Q: The target is a membrane lipoprotein from an unclassified Caudoviricetes virus, or possibly one domain of it: MKTKLLLIAALLSSPTVQADKFTLDSEVCEYYGTLTLLTLEYKKRGLPFDGLMKYMTADNVNVAGYEIYVVAASAYNTNSVYLNGVEIAIDEDVERNVVNHCMIGRTAE

The starting binder is a nanobody, numbered sequentially along its chain: QVQLAESGGGLVQPGGSLRLSCSASGGSLSYYNMGWYRQAPGKQRELVASISGSSSGDTNYADSVKGRFTISRDNVEKRVYLEMNNLKPEDTAVYYCNAELFGLEYWGQGTQVTVSS

Predicted structure:
Amino acid sequence: MKTKLLLIAALLSSPTVQADKFTLDSEVCEYYGTLTLLTLEYKKRGLPFDGLMKYMTADNVNVAGYEIYVVAASAYNTNSVYLNGVEIAIDEDVERNVVNHCMIGRTAE
Amino acid sequence: QVQLAESGGGLVQPGGSLRLSCSASGGSLSYYNMGWYRQAPGKQRELVASISGSSSGDTNYADSVKGRFTISRDNVEKRVYLEMNNLKPEDTAVYYCNAELFGLEYWGQGTQVTVSS
Repeated sequence: MKTKLLLIAALLSSPTVQADKFTLDSEVCEYYGTLTLLTLEYKKRGLPFDGLMKYMTADNVNVAGYEIYVVAASAYNTNSVYLNGVEIAIDEDVERNVVNHCMIGRTAE
Repeated sequence: QVQLAESGGGLVQPGGSLRLSCSASGGSLSYYNMGWYRQAPGKQRELVASISGSSSGDTNYADSVKGRFTISRDNVEKRVYLEMNNLKPEDTAVYYCNAELFGLEYWGQGTQVTVSS
């Protein structure tokens, strides 16, 4: 493959031409980490989960709605986050752990 | 928790320039809707500029600052900037950084901008 665009992306693994799979996966996984923290803040403040659900239909994110619901509902209603069938304990490192587990699962695809 | 702190305010003459910076800690800024607001004495806090957390990064400006102010963000450094050019006395206010996602808002403590001869 010899186009200038494809050669740069393939040879350098550079995001300057087109987002690669790692960049796209990082964006999705960072979103799940952020969602976890915001859900825990809702829980801490006693805000109703249904209020959070109104924002789950926004088009400003690139993730599946069911997975978003499972992450938020598990964080709100239990002591664990469930992401792609993996249970992640809620502790002081939960954001990082959610991102890391998300990346591990997506790298294997 | 996202925690915000503004800097870069000060005293400047009319026609001058300032660059405000808002730093964040306690989480990623990715996907947050970010904004700069200002409040002059005796007035309500008003939106100055905003930048969407969506991938498009759409910006919006108050009519009074269009063409003079530019909002930008750096998610790697966890910063949001407000570049202010051609400053006027009516720009004098306390400027606040704001982050919003899913109905939760976070505010900085504010930085004073004073435009006077």

Where do they meet?

A: On a mostly helical face, where the target's Tyr31, Leu38, Tyr42, Leu52 and Tyr55 offer hydrophobic surface near charged residues. From the binder's CDR3, Leu101, Phe102 and Leu104 lie against this face, while its CDR1 Tyr31 meets the target's Glu27 and Tyr31. All structures and binding outcomes here are computed, not measured.

Q: How does Tyr32→Asp/Leu104→Ile fare?

A: It comes out behind the start in the prediction, with no reliable pose. Binder Tyr32 only grazes the target, whereas Leu104 rests against target Glu41, Tyr42 and Arg45. Either the new charge or isoleucine's different branching could be responsible.

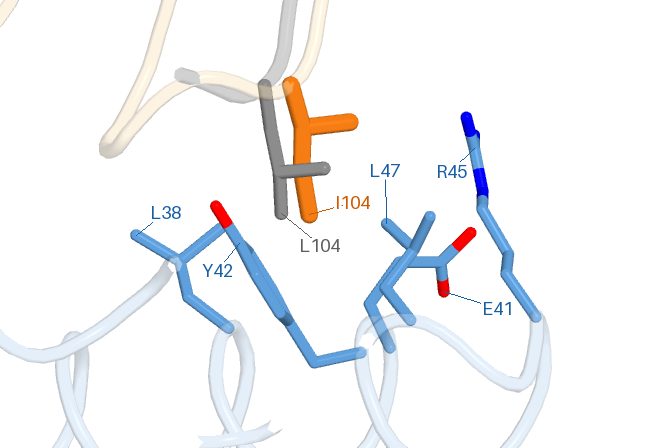
Leu104→Ile near target Glu41, Tyr42 and Arg45, with the old side chain gray, the new one orange and target residues blue. Dashes in these pictures mark polar contacts in a single prediction; only those that persist from model to model count as bonds in the text.

Q: And Phe102→Arg, in CDR3?

A: That is predicted to weaken binding. The phenylalanine nestles among target Tyr31, Leu38, Leu52 and Tyr55, and the mutant has no dependable placement. A charged side chain probably suits this greasy pocket poorly.

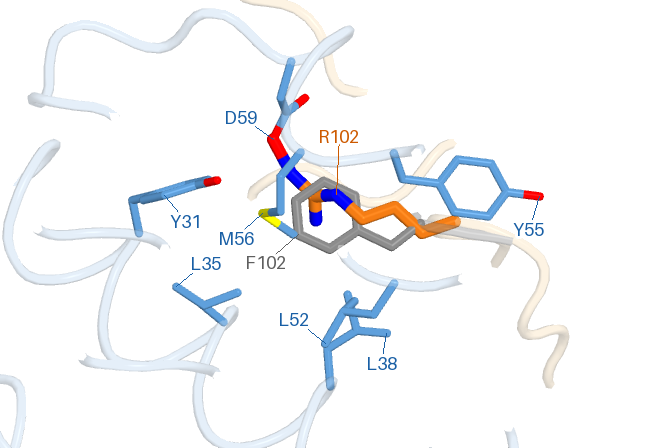
Phe102→Arg among target Tyr31, Leu38, Leu52 and Tyr55.

Q: What about Ser54→Met/Gly103→Phe, in CDR2 and CDR3?

A: A predicted loss, leaving the pose uncertain. The original residues merely brush target Asn60 and Tyr55, respectively, so lost contacts explain little. The added bulk may not fit.

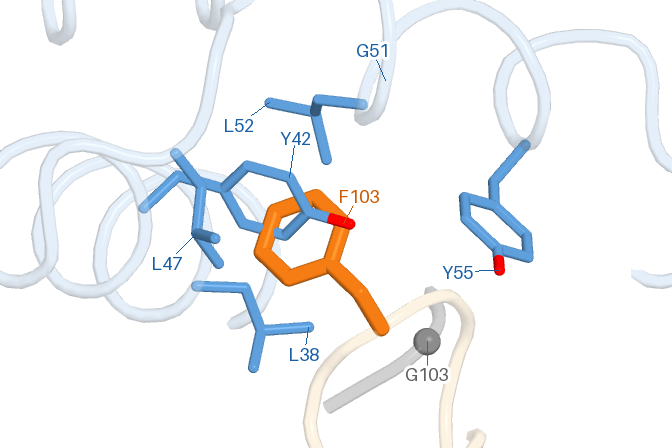
Gly103→Phe, laid onto the earlier pose, near target Tyr42, Leu52 and Tyr55.

Q: Ser30→Glu/Gly103→Leu?

A: This pair is predicted to destabilize the complex, and no convincing pose emerges. Binder Ser30 lies near target Glu30, which could repel a glutamate. Alternatively, CDR3 may need glycine's small size or flexibility at 103.

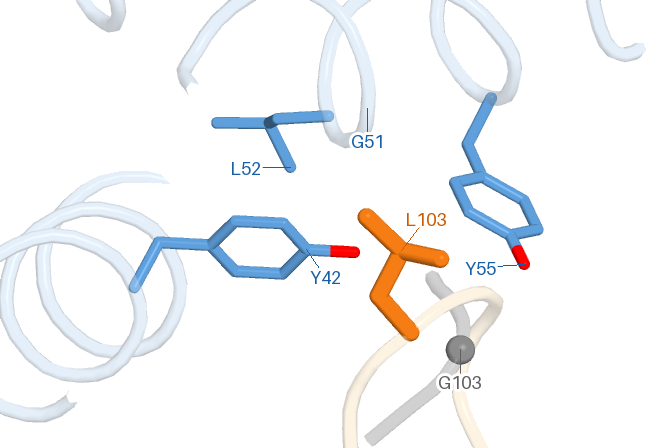
Gly103→Leu, laid onto the earlier pose, near target Tyr42, Gly51 and Tyr55.

Q: What happens with Leu101→Gly/Phe102→Ser?

A: The mutant falls behind in the prediction and finds no settled position. Both changes strip away hydrophobic side chains that cover target Leu38, likely leaving CDR3 little to grip with.

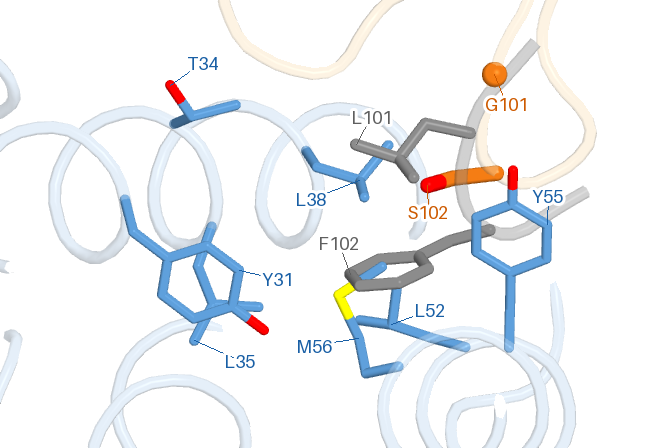
Leu101→Gly/Phe102→Ser near target Leu38, Leu52 and Tyr55.

Q: And Ser28→Leu/Leu101→Trp?

A: Binding is predicted to weaken, again without a trustworthy pose. Leucine puts a greasy group near target Glu30 and Glu95, and tryptophan may be too large beside target Leu38. Their effects cannot be separated.

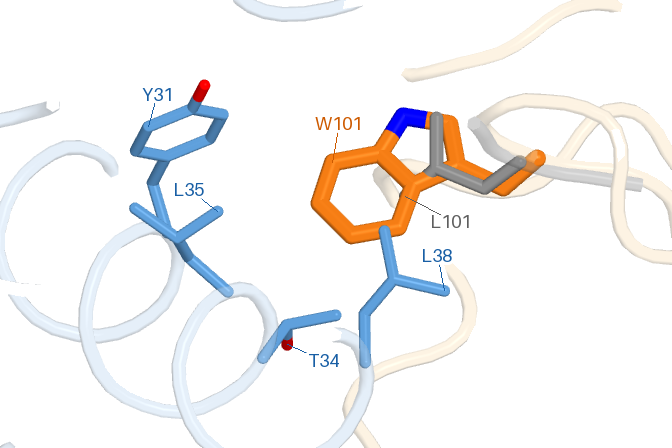
Leu101→Trp near target Thr34, Leu35 and Leu38.

Q: What does Ser30→Arg do in CDR1?

A: It brings a large predicted gain and becomes the running best. Where serine hardly reaches the target, arginine forms salt bridges with target Glu27 and Glu30, so a long, positive side chain appears to suit this acidic patch. The binder's Gln1 also gains contact with target Leu37.

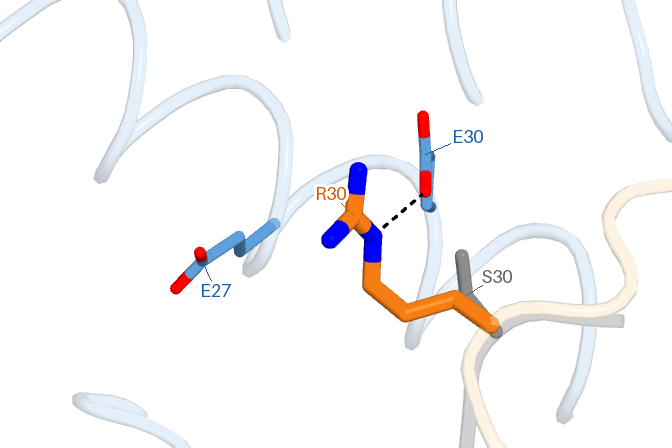
Ser30→Arg beside target Glu27 and Glu30.

Q: With Arg30 in place, what about Leu101→Ile/Phe102→Ile?

A: It comes out far behind in the prediction, with no reliable pose. Both positions stay hydrophobic, so shape may matter: isoleucine branches near the backbone and lacks the flat ring that lies among target Tyr31, Leu52 and Tyr55.

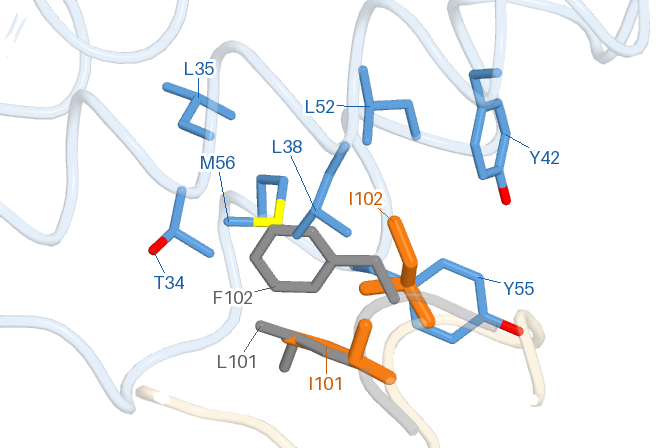
Leu101→Ile/Phe102→Ile near target Leu38, Leu52 and Tyr55.

Q: And the binder's Tyr31→Trp/Phe102→Asn?

A: This is predicted to strengthen binding, and both changes enter the running best. Tryptophan keeps tyrosine's hydrogen bond to the backbone of target Glu27 and its packing against target Tyr31 and Val61, while spreading onto Glu27, Glu30 and Asn60. Asparagine gives up target Tyr31 and Leu52 but adds hydrogen bonds to Tyr42 and the Gly51 backbone. The pose shifts, and binder Arg30 loses its bridge to target Glu30. Neither change can take the credit alone.

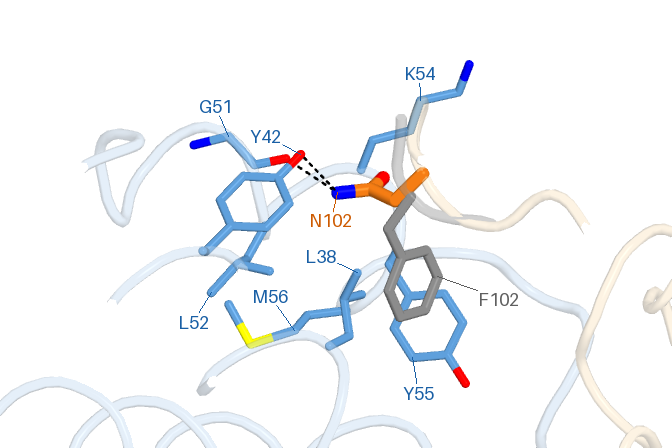
Phe102→Asn near target Leu38, Tyr42, Gly51 and Tyr55.

Q: How does Arg30→Ser/Tyr106→Gln compare?

A: It is a large predicted loss, with no clear placement. Serine cannot keep the salt bridge to target Glu27, while binder Tyr106 only skims target Glu41. Given arginine's earlier effect on its own, its removal is the likelier cause.

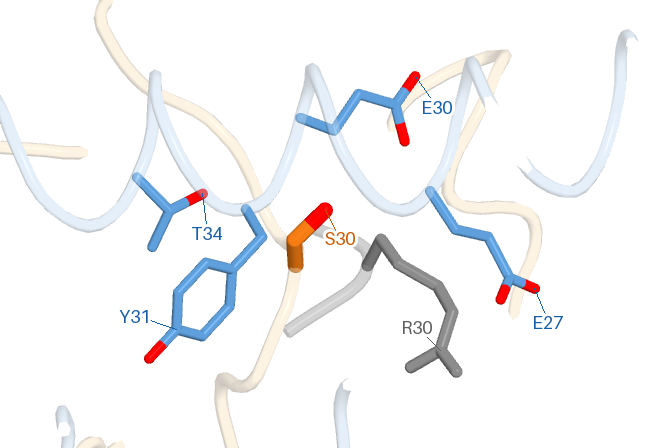
Arg30→Ser, laid onto the earlier pose, near target Glu27 and Glu30.

Q: Trp31→Ile/Ser55→Gln?

A: The pair is predicted to destabilize the complex greatly, and the pose becomes uncertain. Isoleucine lacks the broad ring spanning target Glu27, Tyr31 and Val61. Glutamine may also disturb the hydrogen bond from the binder's CDR2 Ser55 to the backbone of target Asn60.

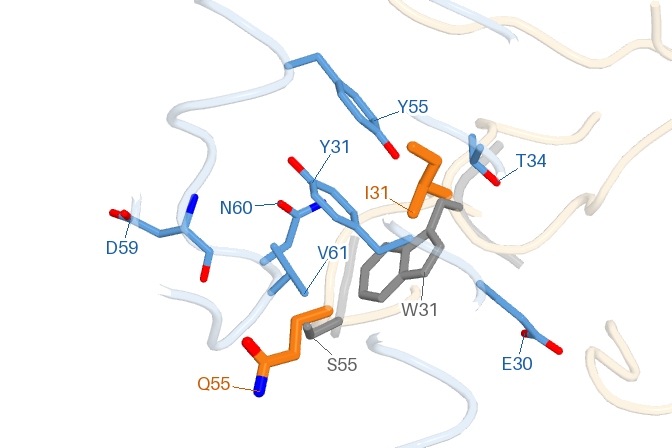
Trp31→Ile/Ser55→Gln, laid onto the earlier pose, near target Tyr31, Asn60 and Val61.

Q: What about Trp31→Met/Leu104→Glu?

A: Predicted binding weakens sharply. The nanobody docks differently, with methionine against target Tyr31, Thr34, Leu35, Leu38 and Tyr55. Glutamate makes no lasting contact, whereas leucine covers target Leu38, Glu41 and Tyr42. Repulsion from Glu41 may contribute, as may losing the tryptophan.

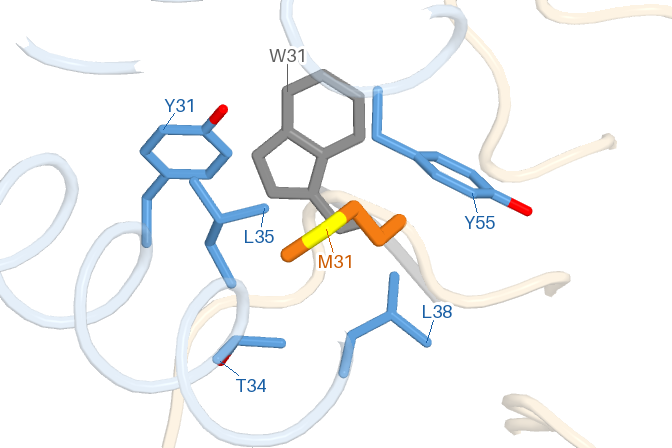
Trp31→Met, with the old binder laid onto the new pose, near target Tyr31, Leu35 and Tyr55.

Q: And Gly27→Ser, in CDR1?

A: It comes out ahead in the prediction and is carried forward. Glycine scarcely meets target Glu95, but serine hydrogen-bonds to it. A small hydroxyl-bearing side chain seems well matched to that carboxylate.

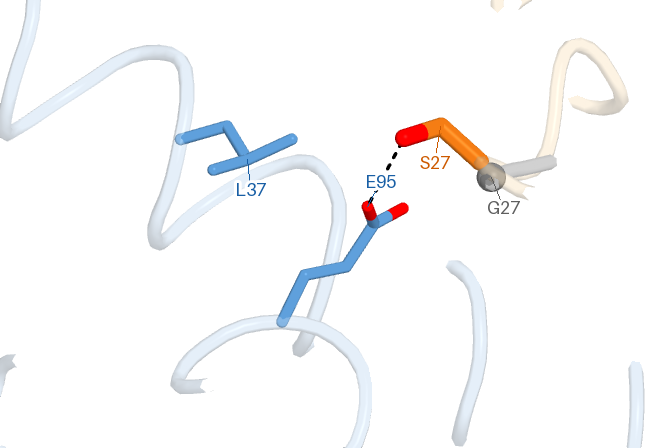
Gly27→Ser near target Leu37 and Glu95.

Q: What follows from Ser27→Gly/Trp31→Ile?

A: A large predicted loss, without a dependable pose. Glycine gives up the bond to target Glu95, but an earlier running best docks well with Gly27. This mutant differs from that design only by Ile31, which points to the missing tryptophan.

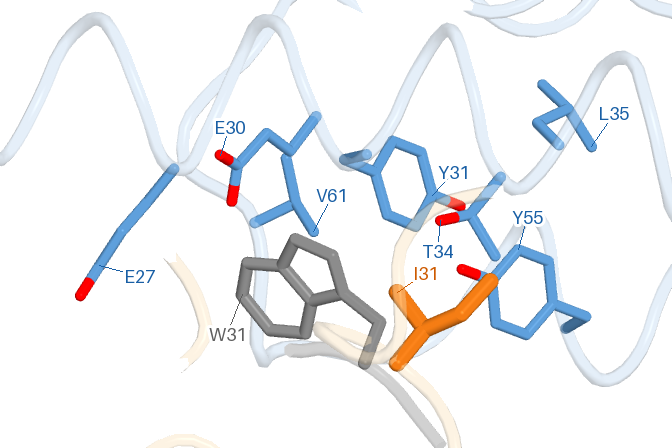
Trp31→Ile, laid onto the earlier pose, near target Glu27, Tyr31 and Val61.

Q: How about Leu101→Lys/Asn102→Phe?

A: Together they are predicted to stabilize the complex, making a new running best. Lysine loses leucine's contact with target Tyr55 but still lies along Leu38 and adds a salt bridge to Asp59. Phenylalanine trades asparagine's extra hydrogen bonds for wider packing on target Tyr31, Leu35, Leu38, Leu52, Tyr55 and Met56, keeping the backbone bond to Tyr42. Binder Tyr32 and Tyr106 also settle against target Leu38. Either change, or both, could supply the gain.

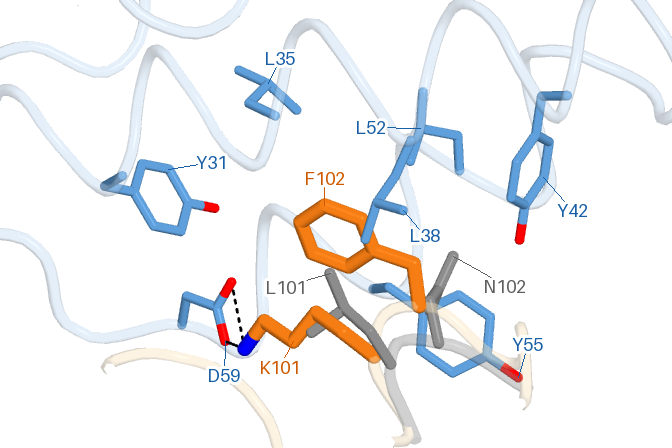
Leu101→Lys/Asn102→Phe near target Leu38, Leu52, Tyr55 and Asp59.

Q: And Tyr32→Ala/Leu104→Pro?

A: That lands far behind in the prediction, with no convincing pose. Alanine removes the ring resting on target Thr34 and Leu38. Proline replaces a leucine covering target Leu38, Glu41, Tyr42 and Arg45, and may also distort CDR3.

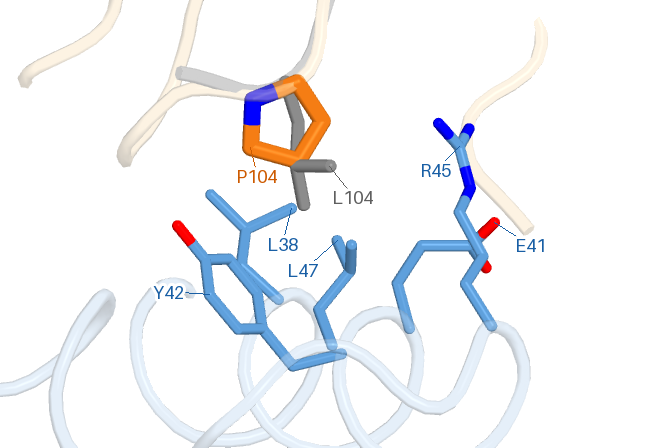
Leu104→Pro, laid onto the earlier pose, near target Leu38, Glu41, Tyr42 and Arg45.

Q: Which design is best overall?

A: The one carrying Gly27→Ser/Ser30→Arg/Tyr31→Trp/Leu101→Lys, with the original Phe102 restored. It comes out far ahead of the start in the prediction, with a confidently modelled interface: QVQLAESGGGLVQPGGSLRLSCSASGSSLRWYNMGWYRQAPGKQRELVASISGSSSGDTNYADSVKGRFTISRDNVEKRVYLEMNNLKPEDTAVYYCNAEKFGLEYWGQGTQVTVSS

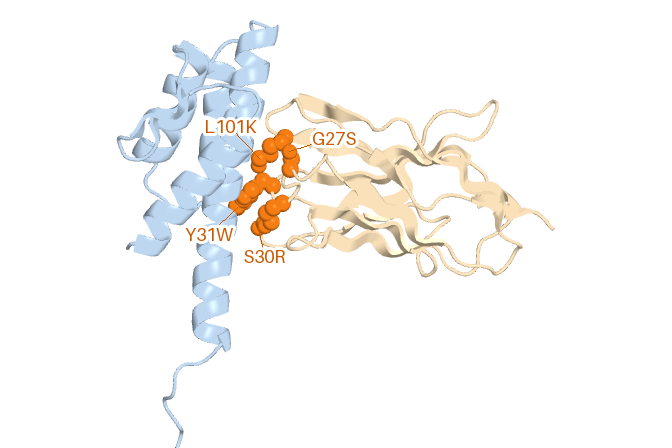
The final complex, with the target pale blue, the binder pale orange and side chains that differ from the start as orange spheres.

Q: What does this target want from a binder?

A: The predictions favor a hydrophobic center with polar partners for the acidic rim. Binder Phe102 fills the pocket around target Leu38, Leu52 and Tyr55, flanked by Leu104 and Tyr32, while Trp31 lays a broad ring against target Tyr31 and Val61. At the rim, the clearest support is for binder Arg30 facing target Glu27 and binder Ser27 facing target Glu95. Binder Lys101 reaches target Asp59, though its benefit is not isolated.

The predictions disfavor arginine at binder position 102 and isoleucine at 31, although asparagine at 102 is tolerated alongside Trp31. On the weaker evidence of paired changes, they also argue against bulk at 103, acidic residues at 30, 32 or 104, and replacing Leu104 with isoleucine or proline.